Researcher: A phenylalanine on one helix of the target, a Chloroflexota beta-glucosidase, is ringed by side chains from a nanobody binder.

The target is MVKATFEFPTGFLWGTATAAHQVEGRNTNNNWYQWEQDGHVVHGHECGLACDWWGGRWREDFDRAAEEGQNAHRLSIEWSRIQPAPDSWDEDALDRYREMIRGLHERGMTPMVTLHHFTDPIWIMEQGGWENEEIVARFQAYVEKVVAALKEYVTYWCTINEPNVYAAMGYLTGEFPPGKQDMSSAFQVMTNLVKGHAAAYHAIHKIQEEAEVGLVVNYREQRGRRTFWA

The starting nanobody is QVQLVESGGGLVQAGGSLRLSCAASGFTAIIDIRHWYRQAPGKEREWVAAILINGGLTHYADSVKGRFTISRDNAKNTVYLQMNSLKPEDTAVYYCNVLAITDDLEYYEYWGQGTQVTVSS

Folding the sequences together gives this model.
Amino acid sequence: MVKATFEFPTGFLWGTATAAHQVEGRNTNNNWYQWEQDGHVVHGHECGLACDWWGGRWREDFDRAAEEGQNAHRLSIEWSRIQPAPDSWDEDALDRYREMIRGLHERGMTPMVTLHHFTDPIWIMEQGGWENEEIVARFQAYVEKVVAALKEYVTYWCTINEPNVYAAMGYLTGEFPPGKQDMSSAFQVMTNLVKGHAAAYHAIHKIQEEAEVGLVVNYREQRGRRTFWA
Amino acid sequence: QVQLVESGGGLVQAGGSLRLSCAASGFTAIIDIRHWYRQAPGKEREWVAAILINGGLTHYADSVKGRFTISRDNAKNTVYLQMNSLKPEDTAVYYCNVLAITDDLEYYEYWGQGTQVTVSS
């Protein structure tokens, strides 16, 4: 993008977005790992050795992004690393994310953090996942833990990446885990994702009043992706 | 402010039809799920139908599937419940419900006041 004939607005954020499961490697305690082990992966390996962010490969990727002139990056936090079991919190995982986020700042990039990007811990799925209305309280607790740990370094939060895609692909078409084709489940999941967003939105602002909280949506009629911030 | 305006209830003989309307205003939604519920005298409120405004996906309770149709008019921000082949057991107060996230990311859950549907033998 050299010698463009137009100017970007001052303060405009340019960057890329990643999902934890796609780039970290060894996320084995979530619904997508299980789905892949059952033979349903379209892409095969999304995160081979070249995508080992958990082992520190993010440093090289962030160096390249900064060299390309990006001033922002959206990454997600993997719920199953933070809360591997219902009563278990992994502080070392939080420290690793803090290190990655500091790495963005050190390279002049603004972090945007997505709290839910398609993956759920296996123990959540065993309890009915997003079909179970108790998911709202579970998601809120996880959000509170992450936000409290990372608010020093993060202003821009995305609660849920494409909740409508999660519901449709997992529960209507069956192309995503858990592979259901059940309209009742899809509507229940969508309802609980809406409520989960609301709970997370308010929890984030309660902990961090100045937070900029967003939601990424993809609508069939619009055939696109939109991010909404407030 | 968010407002719901329900209309279309009334008295009808078994086998007849009615169309209920629920017009919503005061918000611009990025996610918008509309429901119809009903409550017969002495009974718990039960779910009847739902529509996801974004994309038009619909779902129905088994008791009304094939007889009732939920639809939308996005220009009027209105959902409809076309009720055909009405039975006496469809007699109830019908409620519109909105679950929405607006473009300022506020969450709304609103209930209409209800409209009476009475199906006589």
């Amino acid at each position: 993008m050299v010698k463009a004939t137009f100017e970007f607005p001052t303060g405009f954020l340019w960057g890329t977005a990643t999902a934890a499961h796609q780039v970290e490697g060894r996320n084995t305690n979530n619904n997508w790992y299980q789905w892949e082990q059952d033979g349903h992966v379209v892409h095969g390996h999304e995160c081979g050795l070249a995508c080992d962010w958990w082992g520190g490969r993010w440093r090289e990727d962030f160096d390249r992004a900064a060299e390309e002139g990006q001033n922002a990056h959206r990454l997600s936090i993997e719920w199953s690393r933070i809360q591997p079991a219902p009563d278990s919190w992994d502080e070392d995982a939080l420290d690793r994310y803090r290190e990655m986020i500091r790495g963005l700042h050190e390279r002049g990039m603004t972090p945007m953090v997505t709290l839910h990007h398609f993956t759920d811990p296996i123990w959540i799925m065993e309890q009915g996942g997003w079909e179970n209305e108790e998911i709202v309280a579970r998601f809120q607790a996880y959000v509170e833990k992450v936000v409290a740990a990372l608010k020093e370094y993060v202003t821009y939060w995305c609660t849920i990446n494409e909740p409508n895609v999660y519901a449709a692909m997992g529960y209507l078409t069956g192309e995503f885990p858990p592979g259901k084709q059940d309209m009742s489940s899809a509507f229940q999941v969508m309802t609980n994702l809406v409520k989960g967003h609301a709970a997370a939105y308010h929890a984030i602002h309660k902990i961090q009043e100045e937070a900029e909280v967003g939601l990424v949506v993809n609508y069939r009629e619009q055939r696109g992706r939109r991010t909404f911030w407030a | 402010q968010v407002q719901l305006v329900e209309s279309g209830g009334g008295l009808v003989q078994a086998g007849g039809s009615l169309r209920l309307s629920c017009a919503a205003s005061g918000f611009t939604a990025i996610i918008d799920i509309r429901h119809w519920y009903r409550q017969a005298p002495g009974k718990e409120r039960e779910w009847v139908a739902a529509i996801l405004i974004n994309g038009g996906l619909t779902h129905y309770a088994d008791s009304v599937k094939g007889r009732f149709t939920i639809s939308r008019d996005n220009a009027k921000n209105t959902v409809y419940l076309q009720m055909n082949s009405l039975k006496p057991e469809d007699t109830a107060v019908y409620y519109c419900n909105v679950l929405a996230i607006t473009d300022d990311l506020e969450y709304y859950e609103y209930w209409g006041q209800g409209t009476q549907v009475t199906v006589s033998s």

Numbering runs sequentially along each chain. What surrounds that residue?

Modeller: The target's Phe187 meets binder Ile33 from CDR1 and Ala50, Leu52, Leu57 and His59 from CDR2. CDR3 lies along the target's Val194 to Tyr201 stretch and neighbouring strands. All structures and binding changes here are computed, not measured.

Researcher: Does the binder bind better with Gly55 to Leu in CDR2 and Ile101 to Phe in CDR3?

Modeller: No, it is predicted to be far worse. Gly55 only grazes target Glu221, while Ile101 rests against target Val194, His197 and Leu215. The candidate has no reliable pose. A rigid ring may crowd that spot, but the mutations cannot be separated.

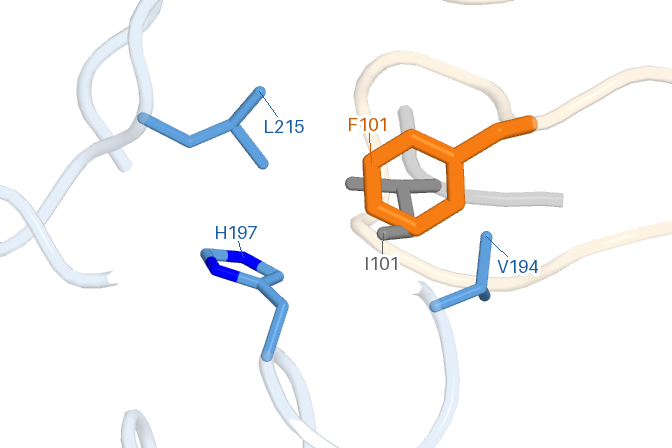
Ile101 to Phe near target Val194, His197 and Leu215, with the old side chain gray, the new orange and the target's residues blue. Throughout, dashed lines are the polar contacts of just the one model drawn; the description keeps to bonds found in a majority of the models.

Researcher: Do Gly55 to Arg and, in CDR3, Asp104 to Phe damage the interface?

Modeller: Yes, predicted binding suffers badly. Asp104 only brushes target Tyr201 and Ala230, yet the candidate finds no convincing placement. Both mutations add bulk and alter charge, so either could be responsible.

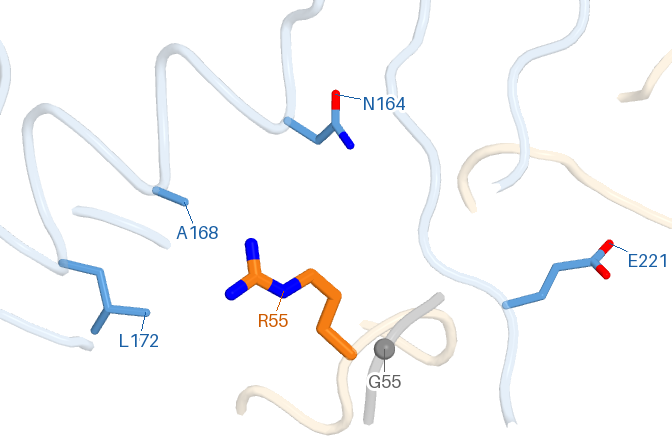
Gly55 to Arg near target Asn164, Ala168, Leu172 and Glu221.

Researcher: Is Gly55 to Met alone predicted to give the better binder?

Modeller: Yes, and it becomes the incumbent. Met55 reaches target Asn164 and Ala168, its flexible, unbranched chain plausibly filling space that glycine leaves empty. Binder Leu52 also gains target Met190, Glu106 gains target Tyr201, and the Leu105 backbone hydrogen-bonds to target His197.

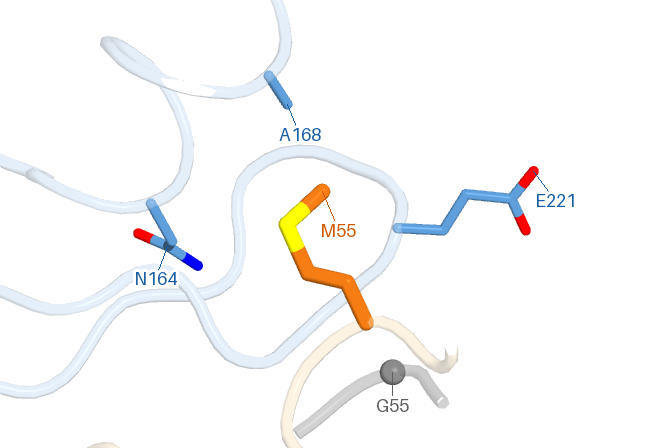
Gly55 to Met near target Asn164, Ala168 and Glu221.

Researcher: What does Leu52 to Phe do to affinity?

Modeller: It sharply reduces predicted affinity. Phenylalanine keeps leucine's partners, target Phe187 and Met190, and adds Asn164. The contacts don't explain the drop, though the ring may fit awkwardly.

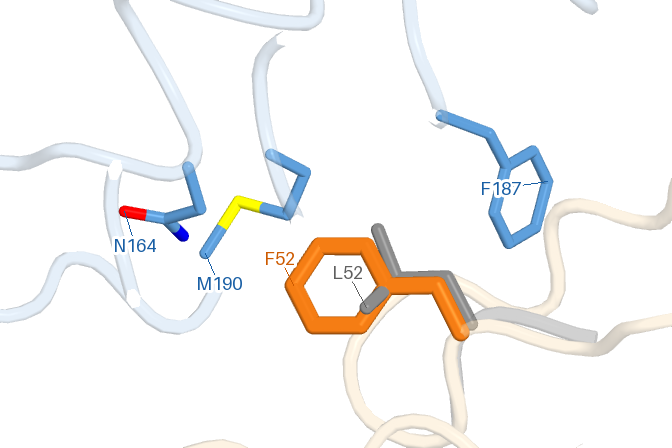
Leu52 to Phe near target Asn164, Phe187 and Met190.

Researcher: Does Leu57 to Gln improve binding?

Modeller: No, it is modelled as far worse. Leu57 nestles against target Leu172 and Phe187, and with glutamine the pose becomes uncertain. A polar amide probably suits those greasy neighbours poorly.

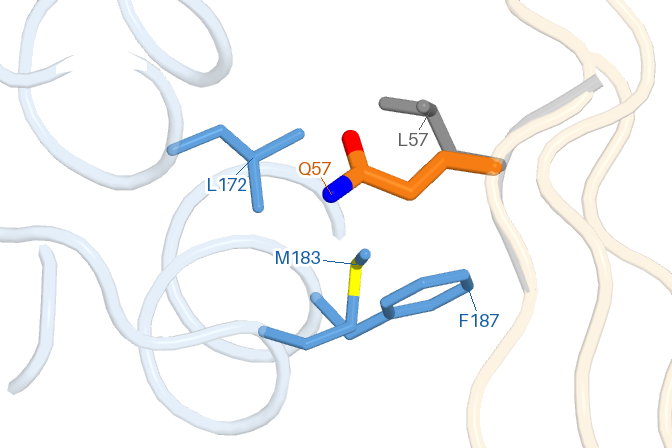
Leu57 to Gln, with the variant laid onto the earlier pose, near target Leu172, Met183 and Phe187.

Researcher: Do Ile30 to Leu in CDR1 and Tyr107 to Asn in CDR3 harm the interface?

Modeller: No, binding likely holds, but the incumbent stays. Leu30 keeps target Val217 and Phe228 and adds Leu215 and Arg226, while losing a backbone hydrogen bond to Tyr219. Asn107 gives up target Val194, Lys195 and Ala198. Elsewhere, binder Leu99 picks up target Thr191 and Val194, while Met55 and Leu105 shed some contact. Gains and losses may cancel.

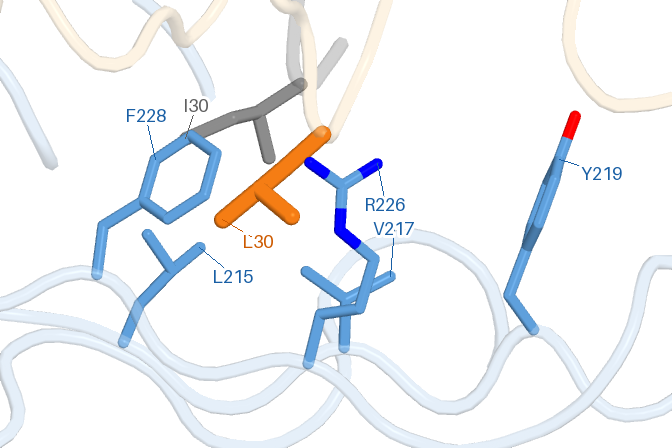
Ile30 to Leu near target Leu215, Val217, Tyr219, Arg226 and Phe228.

Researcher: Is the Asn54 to Asp variant, in CDR2, predicted to be better?

Modeller: Yes, so it is the new incumbent. Asn54 skims target Tyr219, whereas Asp54 settles against it. Binder Leu57 gains target Met183, and Met55 loses target Asn164. No salt bridge appears for the new charge, so the loop may simply seat better.

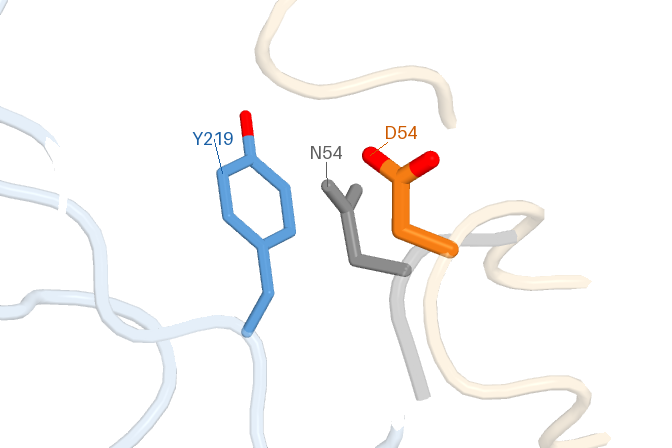
Asn54 to Asp beside target Tyr219.

Researcher: How does Ile30 to Thr affect affinity?

Modeller: Predicted affinity falls. Ile30 touches target Phe228 and hydrogen-bonds to Tyr219 through its backbone. Thr30 touches Val217 and Phe228 without that bond. The leucine candidate also lacks the bond and holds up, so threonine's smaller, more polar side chain may be the cause.

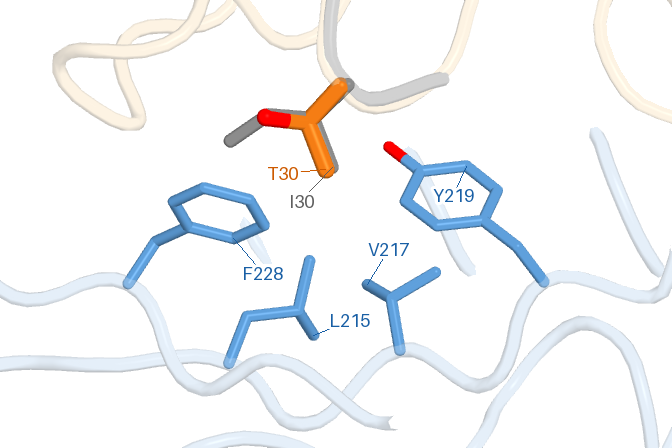
Ile30 to Thr near target Leu215, Val217, Tyr219 and Phe228.

Researcher: Does it bind better with Ile30 to Tyr and, in CDR2, Thr58 to Ile?

Modeller: No, the prediction is far worse. Tyr30 leaves target Tyr219 and Phe228 and merely brushes Glu162 and Pro163. Position 58 stays marginal, near target Met183. Binder Asp54, Leu105 and Glu106 also lose contacts, suggesting a shifted pose, though neither mutation can be blamed alone.

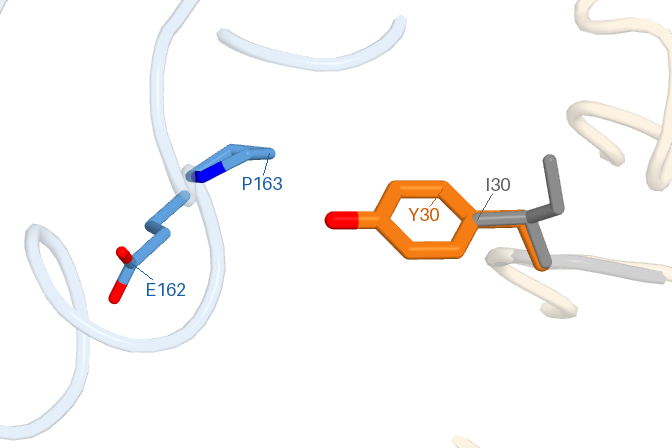
Ile30 to Tyr, with the old binder laid onto the new pose, near target Glu162 and Pro163.

Researcher: Does Glu106 to Thr damage the interface?

Modeller: Yes, binding likely suffers. Glu106, in CDR3, lies against target Tyr201 and hydrogen-bonds to His202. Threonine makes no lasting contact, presumably being too short.

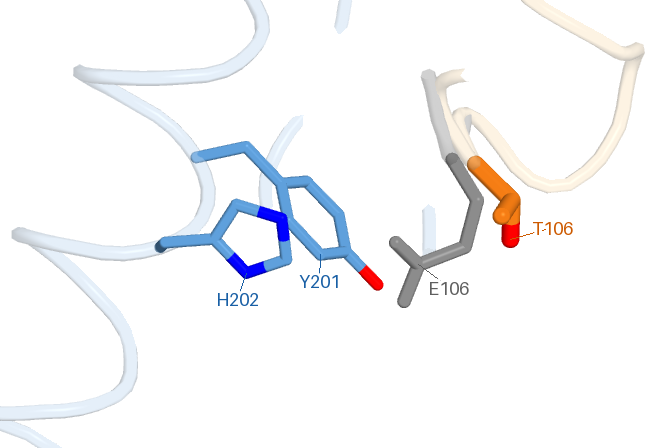
Glu106 to Thr near target Tyr201 and His202.

Researcher: Is Tyr107 to Ala predicted to be the better binder?

Modeller: No, it is predicted comparable, and the incumbent keeps its tyrosine. The ring covers target Val194, Lys195 and Ala198, while alanine scarcely reaches Val194 and Ala198. Binder Leu99 again picks up target Thr191 and Val194, perhaps compensating.

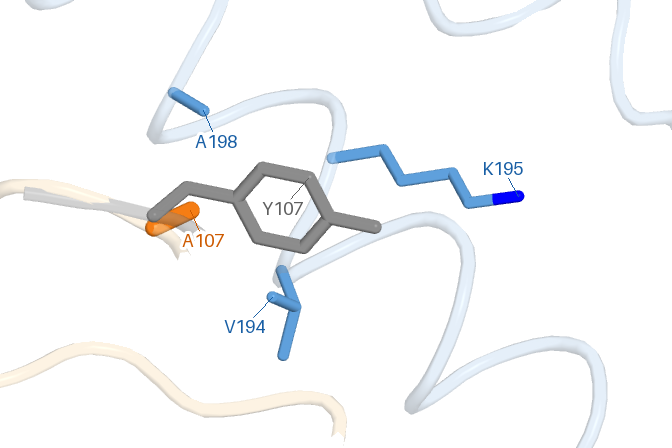
Tyr107 to Ala near target Val194, Lys195 and Ala198.

Researcher: What do Asp103 to Glu and Tyr108 to Ile, both in CDR3, do to affinity?

Modeller: They raise predicted affinity, and both enter the incumbent. Neither old residue holds steady contact, Glu103 only grazes target Trp229, and Ile108 stays clear. The contacts don't explain the gain or assign credit. Binder Glu106 even loses its hydrogen bond to target His202, so that bond seems dispensable.

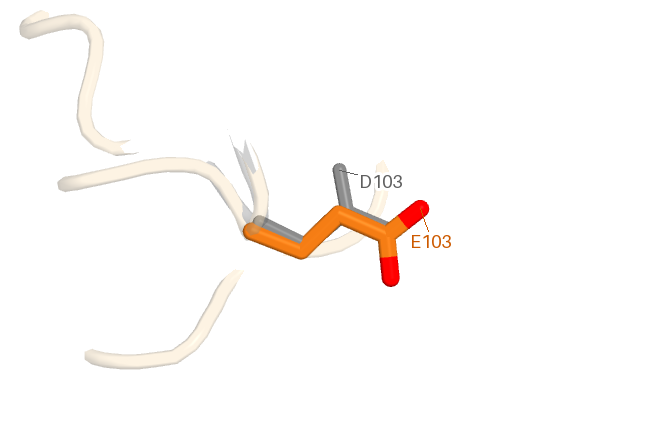
Asp103 to Glu, with no target residue close enough to be drawn.

Researcher: Is binding better with His59 to Phe?

Modeller: No, it is computed to be far worse. His59 meets target Met183, Ser184 and Phe187, but phenylalanine keeps only Met183. Binder Leu52 and Leu57 also lose Phe187, although binder His35 gains it and Ile101 gains target Leu215. The larger, nonpolar ring seems to disrupt the CDR2 cluster.

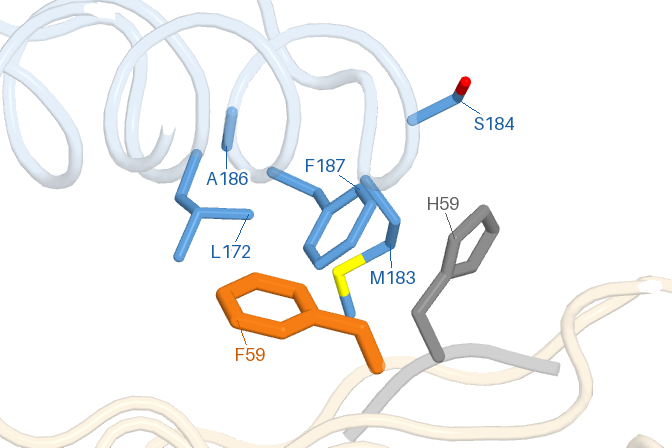
His59 to Phe near target Met183, Ser184 and Phe187.

Researcher: Does Leu52 to Ile hurt the interface?

Modeller: No, binding likely holds, and the incumbent keeps leucine. Isoleucine retains target Phe187 and Met190, and binder Met55 gains Met190 too. Given the phenylalanine result, this spot appears to prefer a medium-sized aliphatic chain.

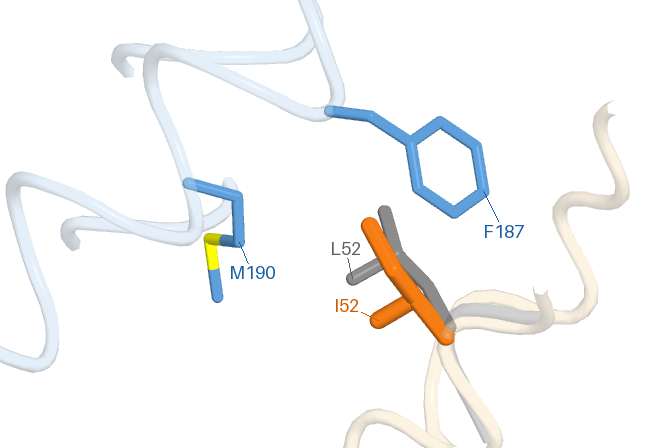
Leu52 to Ile near target Phe187 and Met190.

Researcher: Is Arg34 to Met, in CDR1, predicted to be better?

Modeller: No, predicted worse. Neither residue consistently touches the target, but binder Ile31 loses target Val194. Arginine may support the loop indirectly.

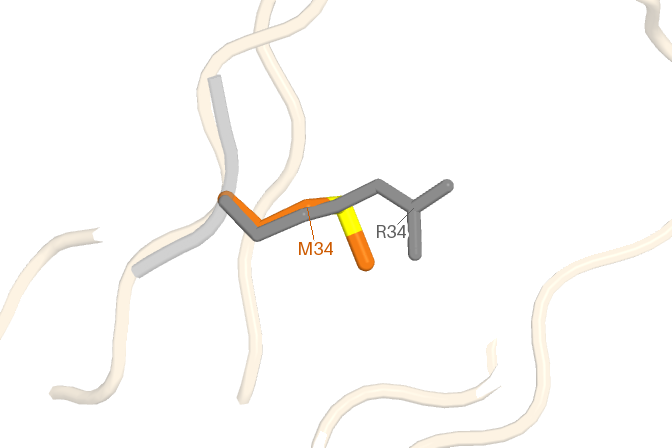
Arg34 to Met, with no target residue close enough to be drawn.

Researcher: Which design is best overall?

Modeller: The incumbent carrying Asn54 to Asp, Gly55 to Met, Asp103 to Glu and Tyr108 to Ile. It is predicted to bind far better than the start, with a confident interface.

Its sequence is QVQLVESGGGLVQAGGSLRLSCAASGFTAIIDIRHWYRQAPGKEREWVAAILIDMGLTHYADSVKGRFTISRDNAKNTVYLQMNSLKPEDTAVYYCNVLAITEDLEYIEYWGQGTQVTVSS

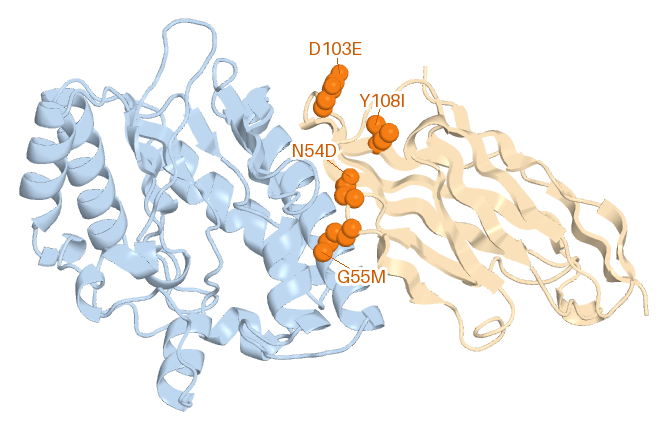
The whole final complex, with the target pale blue, the binder pale orange and side chains that differ from the start as orange spheres.

Researcher: What does this target want from a binder?

Modeller: The predictions favor a mostly hydrophobic face. Around target Phe187 and Met190, that means binder Ile31, Ile33, Ala50, Leu57 and leucine or isoleucine at 52, completed by His59. Binder Ile30 and Asp54 engage target Tyr219. Methionine beats glycine at 55, though it is not among the final interface contacts.

In CDR3, binder Ile101 covers target Val194 and His197, Leu105 sits among target His197, Tyr201, Phe228 and Trp229, and Glu106 needs the reach to meet target Tyr201. Binder Tyr107 appears replaceable.

The predictions argue against phenylalanine at binder positions 52 or 59, glutamine at 57, threonine at 30 or 106, and methionine in place of Arg34. Aromatic rings at 30, 101 and 104 are suspect too, but appear only alongside other mutations.